Scientist: The target is an EthD family reductase from Rhodococcus: MYRLVAAYNHPEDPEKFLEHYRNVHSKLALKQQGIRNYEWGVCSTPDGSTPPHFLVAVCDWDSKEAMLADMASPEGQQGAADLENFAQAGVSFDFYEITKDI

The starting nanobody, numbered sequentially like the target, is: QVQLQESGGGLVQPGGSLRLSCAASGFDLIFYSMYWVRQAPEKGLEWVSTIRLFTDITYYKDSVKGRFTVSRDNAKNTLYLQMNSLKPEDAAQYYCARSEQHFTPREDFDYRGQGTQVTVSS

Folding the sequences together gives this model.
Amino acid sequence: MYRLVAAYNHPEDPEKFLEHYRNVHSKLALKQQGIRNYEWGVCSTPDGSTPPHFLVAVCDWDSKEAMLADMASPEGQQGAADLENFAQAGVSFDFYEITKDI
Amino acid sequence: QVQLQESGGGLVQPGGSLRLSCAASGFDLIFYSMYWVRQAPEKGLEWVSTIRLFTDITYYKDSVKGRFTVSRDNAKNTLYLQMNSLKPEDAAQYYCARSEQHFTPREDFDYRGQGTQVTVSS
């Protein structure tokens, strides 16, 4: 299992970001045929302080090759192109092979 | 480690063409927005073009639009700038650049190479 973690920076308008993410971007992501798991959440901290990122999304594929195939597809291209519409504060990605201990 | 190495600069007459190359190591280009920037003598860094991660979405400074084309070759991990109809004002040291973040609409130049010189004779 190969995982992408996308960490979105705090936007100028969090409500507008969430409206677009929930109604548009997340649905575009689900069109990718190789995704095995897709989840996201608005970040918080245990003490109520401002977290480093606003929203984290997690996607899983069977392999790095499966992830690259989705990114090259029309569906993947559409999802990446949509970043322009809501991610004005930027996003960072971490990619890794999953090690499961449970 | 992240490394970028530009090449393909040289001397050209006005109206001529050059193709710049940027060889990347330590990361895969496709995962980042990539930039071309330039610096003329006694001037600051000037953004020239952007190519977005995963896509062929490109942006250009107005003064180069229609003359310059940014592209990448994923198999060679190499970024290109095709420069056509070159003008004396295009003469500069050209750099390819990458941000620390994978995507930002801002012009972030966290990493860049040593550059390659473009000279337009007139």

All structures and binding changes here are computed, not measured.

True or false: with histidine in place of the binder's Phe54, in CDR2, binding stays about equal.

Colleague: False; predicted binding is worse. Phe54 rests against target helix residues Met71 and Ala80, and its backbone hydrogen-bonds to target Gln77. The mutant cannot be placed reliably, perhaps because histidine is too polar for this patch.

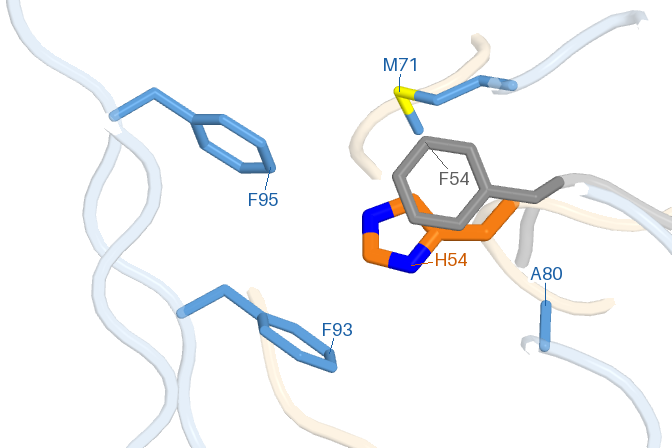
Histidine (orange) in place of Phe54 (gray), with target Met71, Ala80, Phe93 and Phe95 (blue). Throughout, dashed lines are the polar contacts of just the one model drawn; the description keeps to bonds found in a majority of the models.

Scientist: Is arginine in place of neighboring Leu53 an improvement?

Colleague: No, a predicted step backward. Leu53 grazes target Ala80, Leu83 and Phe93, and the mutant has no convincing binding mode. Those nonpolar neighbors probably accommodate a charge poorly.

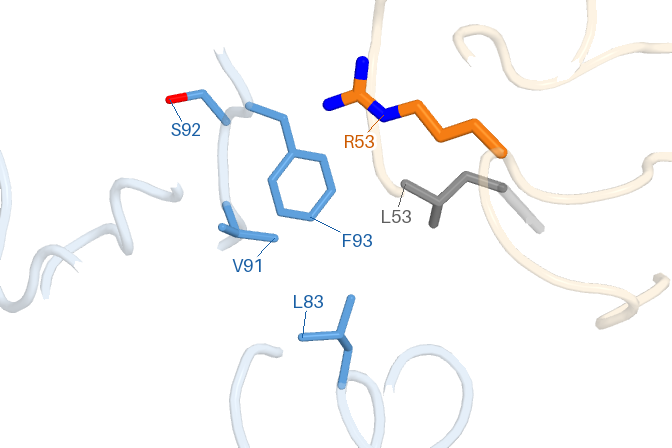
Arginine in place of Leu53, near target Leu83, Val91 and Phe93.

Scientist: Does aspartate in place of Phe31, in CDR1, lose or gain affinity?

Colleague: It loses predicted affinity. Phe31 lies against target Met67, Leu68 and Phe95. The mutant's placement is uncertain, but burying a carboxylate among these greasy side chains is probably costly.

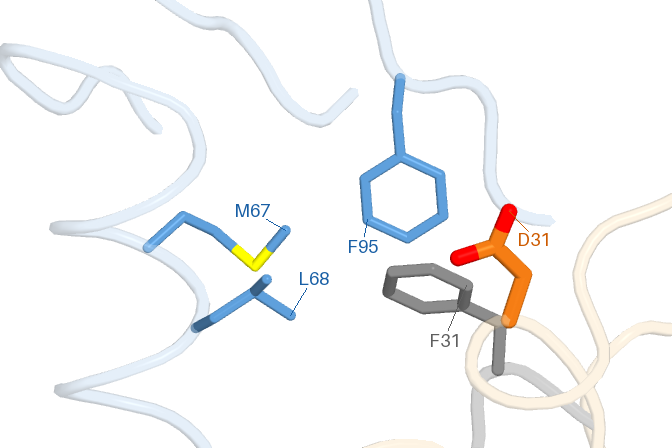
Aspartate in place of Phe31, near target Met67, Leu68 and Phe95.

Scientist: How would binding shift with proline in place of Ile57, in CDR2?

Colleague: It is not expected to shift, so the baseline stays. Isoleucine touches target Ala81 while proline makes no lasting contact, suggesting that this touch contributes little.

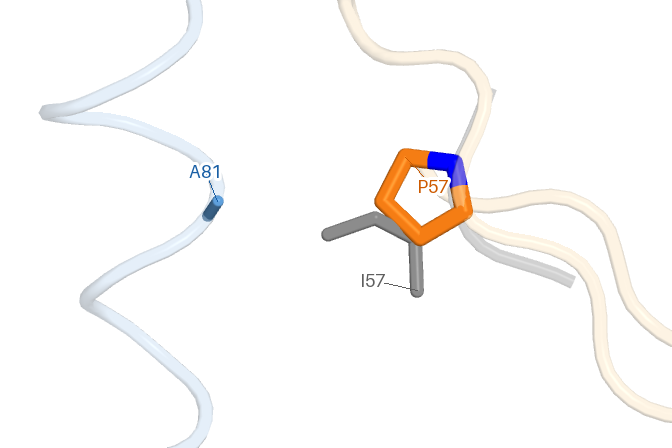
Proline in place of Ile57, near target Ala81.

Scientist: True or false: histidine in place of Gln101, in CDR3, roughly matches the baseline.

Colleague: True, as modelled, and glutamine stays. Both only brush target Asn9, Val91 and Ser92, which may explain the tolerance, although binder Arg52 stops packing against target Glu84.

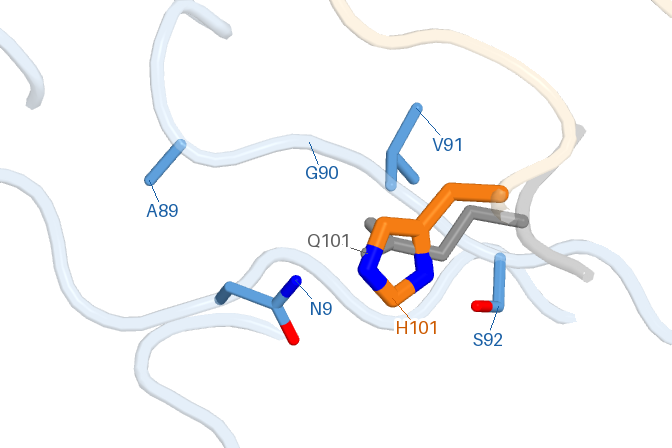
Histidine in place of Gln101, near target Asn9, Val91 and Ser92.

Scientist: Is leucine in place of Ile57, with valine in place of CDR3's Phe103, an improvement?

Colleague: No, predicted binding falls. Phe103 nestles among target Leu83, Glu84, Ala87 and Val91, pairing backbones with the last. Valine may be too short for that space, but the mutant has no dependable pose and neither mutation is isolated.

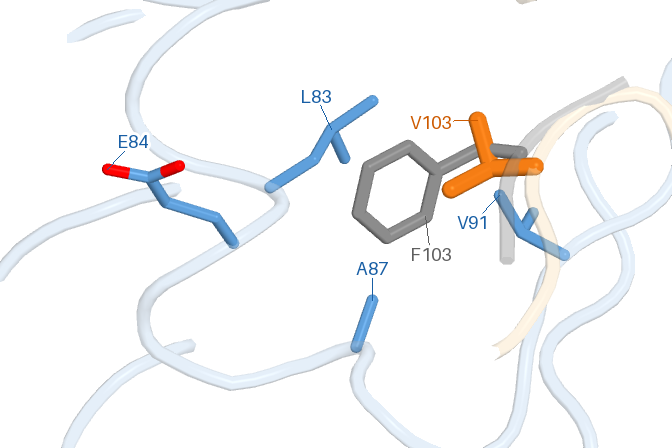
Valine in place of Phe103, near target Leu83, Glu84, Ala87 and Val91.

Scientist: Does leucine in place of CDR2's Arg52, with arginine in place of Phe54, lose or gain affinity?

Colleague: The prediction is a loss. The pair removes a salt bridge to target Glu84 and puts a charge where the ring meets target Met71 and Ala80. Either could hurt, and the new contacts are unresolved.

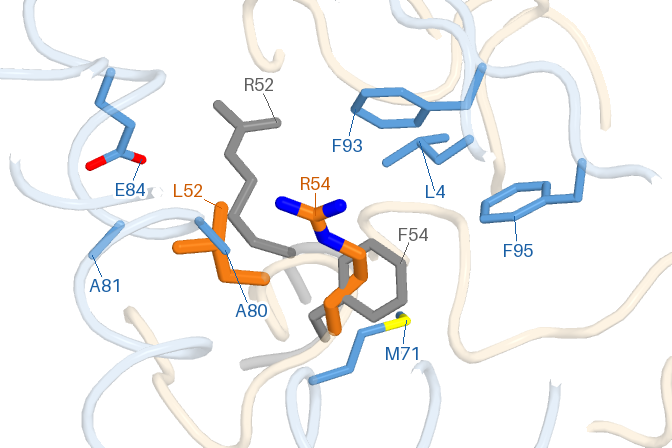
Leucine in place of Arg52 and arginine in place of Phe54, near target Met71, Ala80 and Glu84.

Scientist: How would binding shift with methionine in place of Phe54 and tyrosine in place of Thr55?

Colleague: It is expected to weaken. The original pair covers target Met71, Gln77 and Ala80, while the mutant finds no clear placement. The lost ring at 54 or the added bulk at 55 could be responsible.

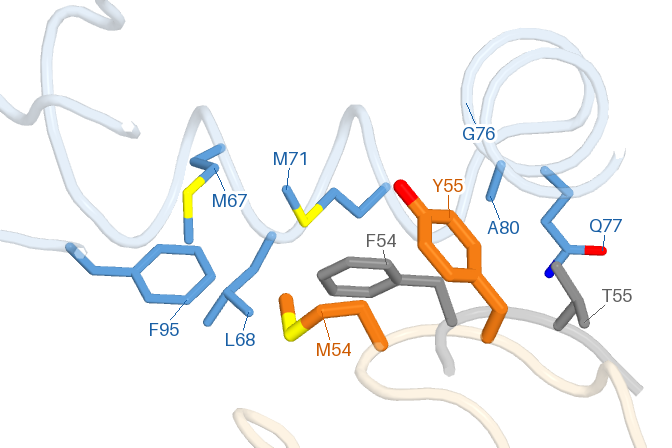
Methionine in place of Phe54 and tyrosine in place of Thr55, near target Met71, Gln77 and Ala80.

Scientist: True or false: isoleucine in place of Phe31 leaves binding about equal.

Colleague: False; predicted binding is far better, and this becomes the baseline. Isoleucine keeps the contact with target Phe95 but leaves Met67 and Leu68, while binder Phe54 picks up target Met67. A smaller hydrophobic residue may let that ring settle better.

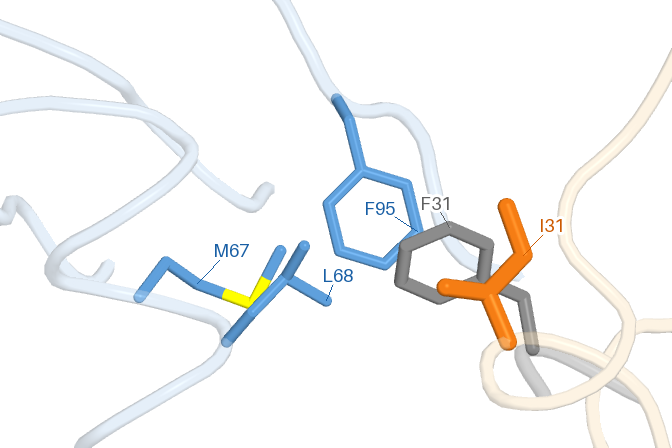
Isoleucine in place of Phe31, near target Met67, Leu68 and Phe95.

Scientist: Is tyrosine in place of Phe103 an improvement on that baseline?

Colleague: No, a predicted setback. Tyrosine keeps phenylalanine's contacts and adds a hydrogen bond to target Glu84's backbone, while binder Arg52 gains bonds to the target backbone at Ala80 and Ala81. The contacts don't explain the decline.

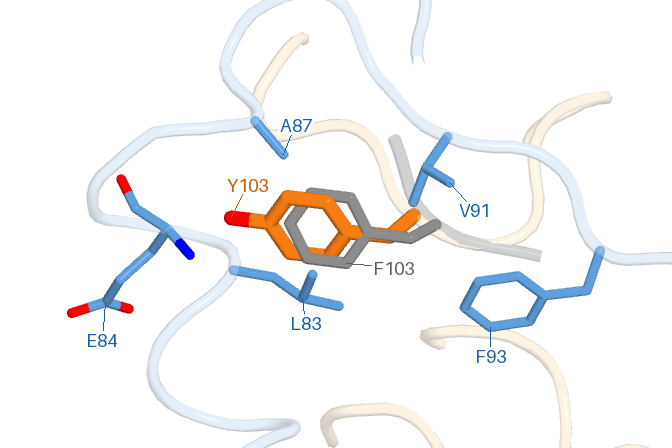
Tyrosine in place of Phe103, near target Leu83, Glu84, Ala87 and Val91.

Scientist: Does asparagine in place of His102, in CDR3, lose or gain affinity?

Colleague: It gains predicted affinity and joins the baseline. Like histidine, it touches target Phe93 and hydrogen-bonds to its backbone. It also contacts target Ser92 and restores the starting design's backbone pairing with target Val91, while binder Tyr59 regains packing against target Glu84. The compact amide probably fits this strand better.

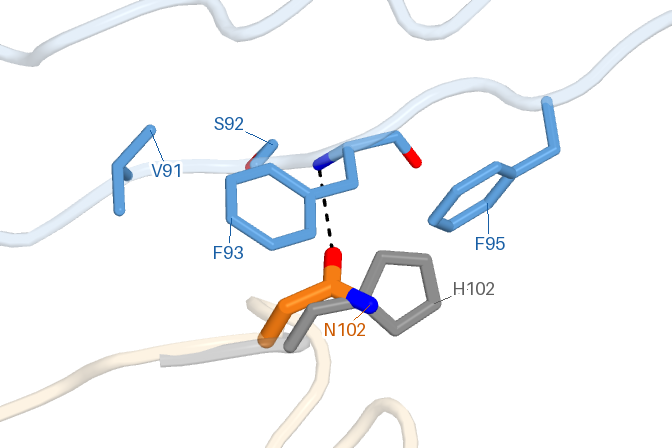
Asparagine in place of His102, near target Val91, Ser92 and Phe93.

Scientist: How would binding shift with tyrosine in place of that Asn102?

Colleague: It is expected to weaken sharply. Tyrosine reaches target Ala80, Leu83 and Glu84 but gives up the bond to target Phe93, and binder Phe103 loses hold of target Val91. The large ring seems to disrupt pairing along the strand.

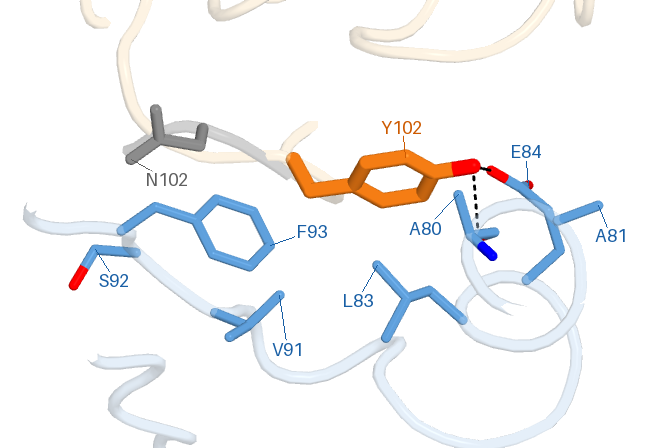
Tyrosine in place of Asn102, near target Ala80, Glu84, Val91 and Phe93.

Scientist: True or false: glycine in place of Arg52 roughly matches the baseline.

Colleague: False; modelled binding is worse. Arginine's packing and salt bridge with target Glu84 disappear, and glycine offers no stable replacement. Binder Asp28 also loses its salt bridge to target Lys64, so the effect may spread beyond CDR2.

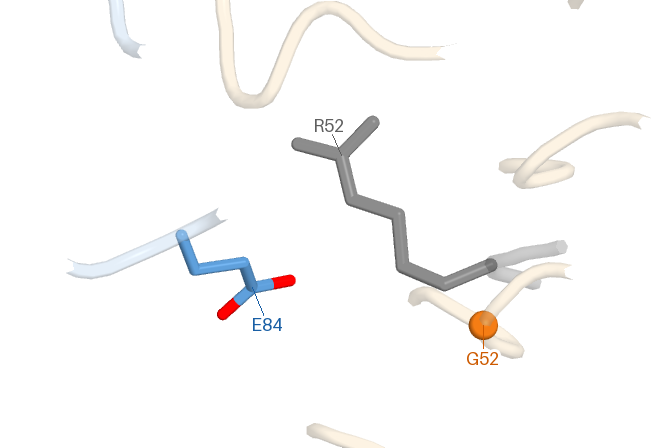
Glycine in place of Arg52, near target Glu84.

Scientist: Is valine in place of Phe54, with arginine in place of CDR2's Tyr59, an improvement?

Colleague: No, predicted binding declines. Valine still touches target Met71 and Ala80 but loses Met67 and the bond to Gln77. Arginine fails to replace tyrosine's hydrogen bond and packing with target Glu84. The two effects can't be separated.

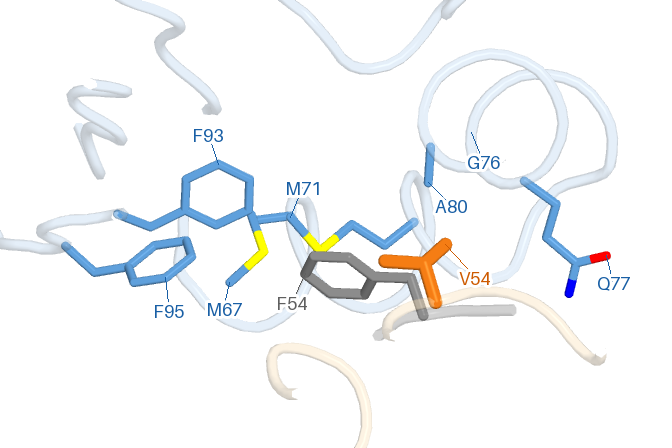
Valine in place of Phe54, near target Met67, Met71, Gln77 and Ala80.

Scientist: Does asparagine in place of Arg52, with valine in place of Phe103, lose or gain affinity?

Colleague: The predicted loss is large. Asparagine lacks the salt bridge to target Glu84, and valine holds target Val91 but no longer reaches Leu83, Glu84 or Ala87. Both shorter side chains withdraw from the same helix, so both may contribute.

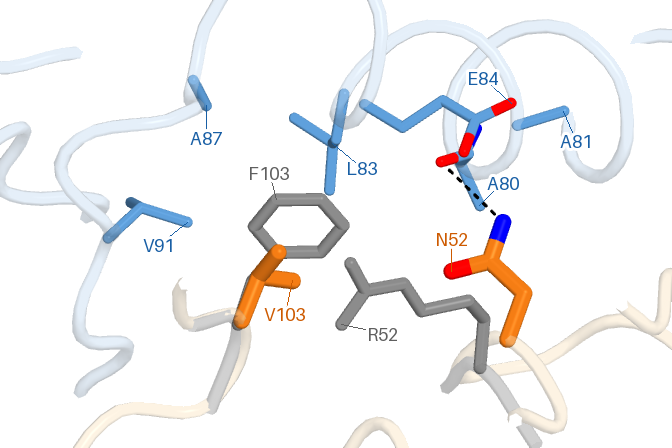
Asparagine in place of Arg52 and valine in place of Phe103, near target Leu83, Glu84 and Val91.

Scientist: How would binding shift with glutamate in place of Tyr59?

Colleague: It is predicted to weaken. Tyrosine's hydrogen bond and packing with target Glu84 vanish, and glutamate finds no steady partner. Repulsion may add to this, though arginine also fails to hold that contact.

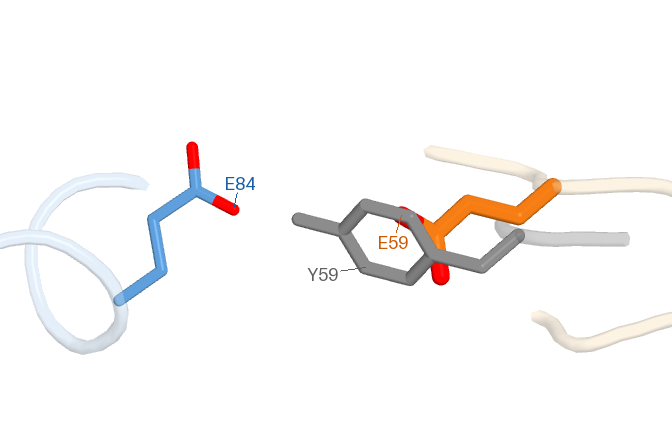
Glutamate in place of Tyr59, near target Glu84.

Scientist: True or false: proline in place of Thr104, in CDR3, leaves binding about equal.

Colleague: False; computed binding is worse. Both residues merely skim the target loop around Gly90. Elsewhere, binder Gln101 loses a hydrogen bond to target Ser92, and binder Phe54 trades target Met67 for Phe93 and Phe95. Proline's rigidity may alter how the nanobody sits.

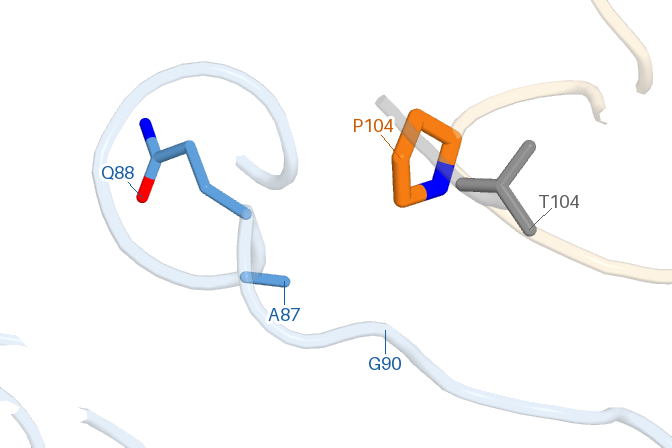
Proline in place of Thr104, near target Ala87, Gln88 and Gly90.

Scientist: Is leucine in place of Phe54 an improvement?

Colleague: No, a large predicted step backward. Leucine retains target Met71 and the bond to Gln77 but loses Met67 and Ala80. Hydrophobicity alone appears insufficient; the broad, flat ring probably matters.

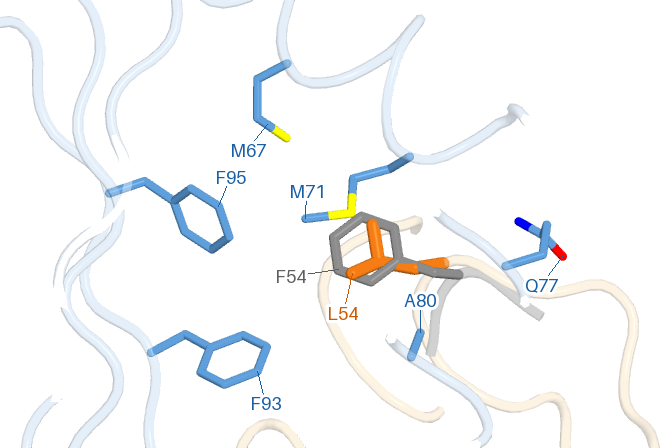
Leucine in place of Phe54, near target Met67, Met71, Gln77 and Ala80.

Scientist: Does glutamate in place of Gln101, with glutamine in place of Pro105, both in CDR3, lose or gain affinity?

Colleague: It gains predicted affinity, and both are kept. Glu101 preserves the hydrogen bond to target Asn9, loses the one to Ser92, and lies against Gly90 and Val91. Where proline only grazes target Gln88, Gln105 packs and pairs backbones with it, perhaps helped by the backbone NH that proline lacks. Neither mutation can be credited alone.

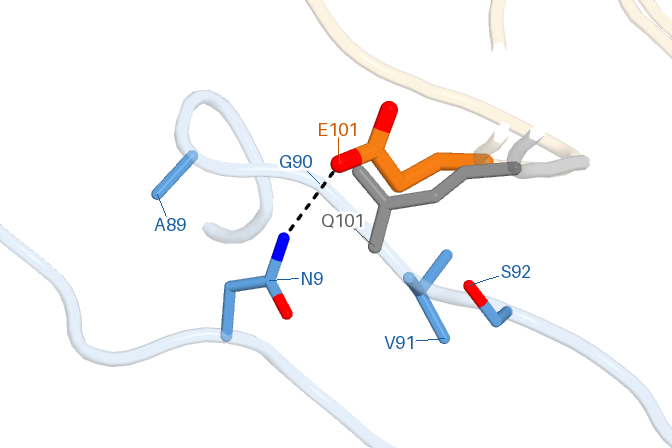
Glutamate in place of Gln101, near target Asn9, Gly90, Val91 and Ser92.

Scientist: Which design is best overall?

Colleague: The one carrying Ile31, Glu101, Asn102 and Gln105, predicted to bind far better than the start, with a confidently modelled interface: QVQLQESGGGLVQPGGSLRLSCAASGFDLIIYSMYWVRQAPEKGLEWVSTIRLFTDITYYKDSVKGRFTVSRDNAKNTLYLQMNSLKPEDAAQYYCARSEENFTQREDFDYRGQGTQVTVSS

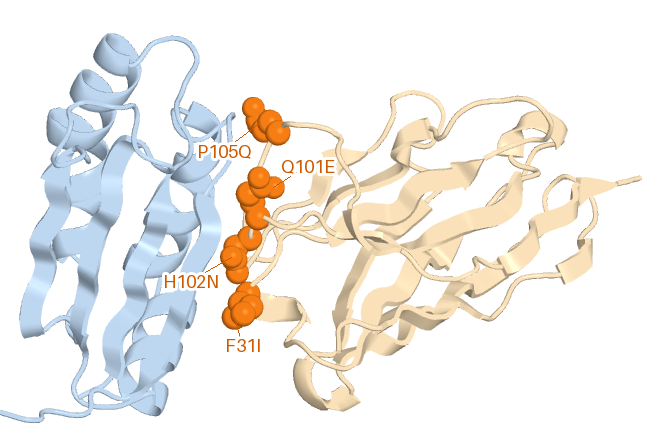
The final complex, with the target pale blue, the binder pale orange and the changed side chains as orange spheres.

Scientist: What does this target want from a binder?

Colleague: Against the target's helices, the predictions favor phenylalanine at binder positions 54 and 103, with binder Arg52 and Tyr59 holding target Glu84. Along the target strand from Val91 to Phe95, they favor medium-sized hydrophobic residues at binder positions 31 and 53, a compact amide at 102, and backbone pairing from 102 and 103. Binder Glu101 and Gln105, as a pair, suit the adjoining target loops.

They disfavor aspartate at binder position 31, arginine at 53, glutamate at 59, tyrosine at 102 or 103, proline at 104, and giving up Arg52 or Phe54. Extra hydrogen bonds alone do not ensure better predicted binding.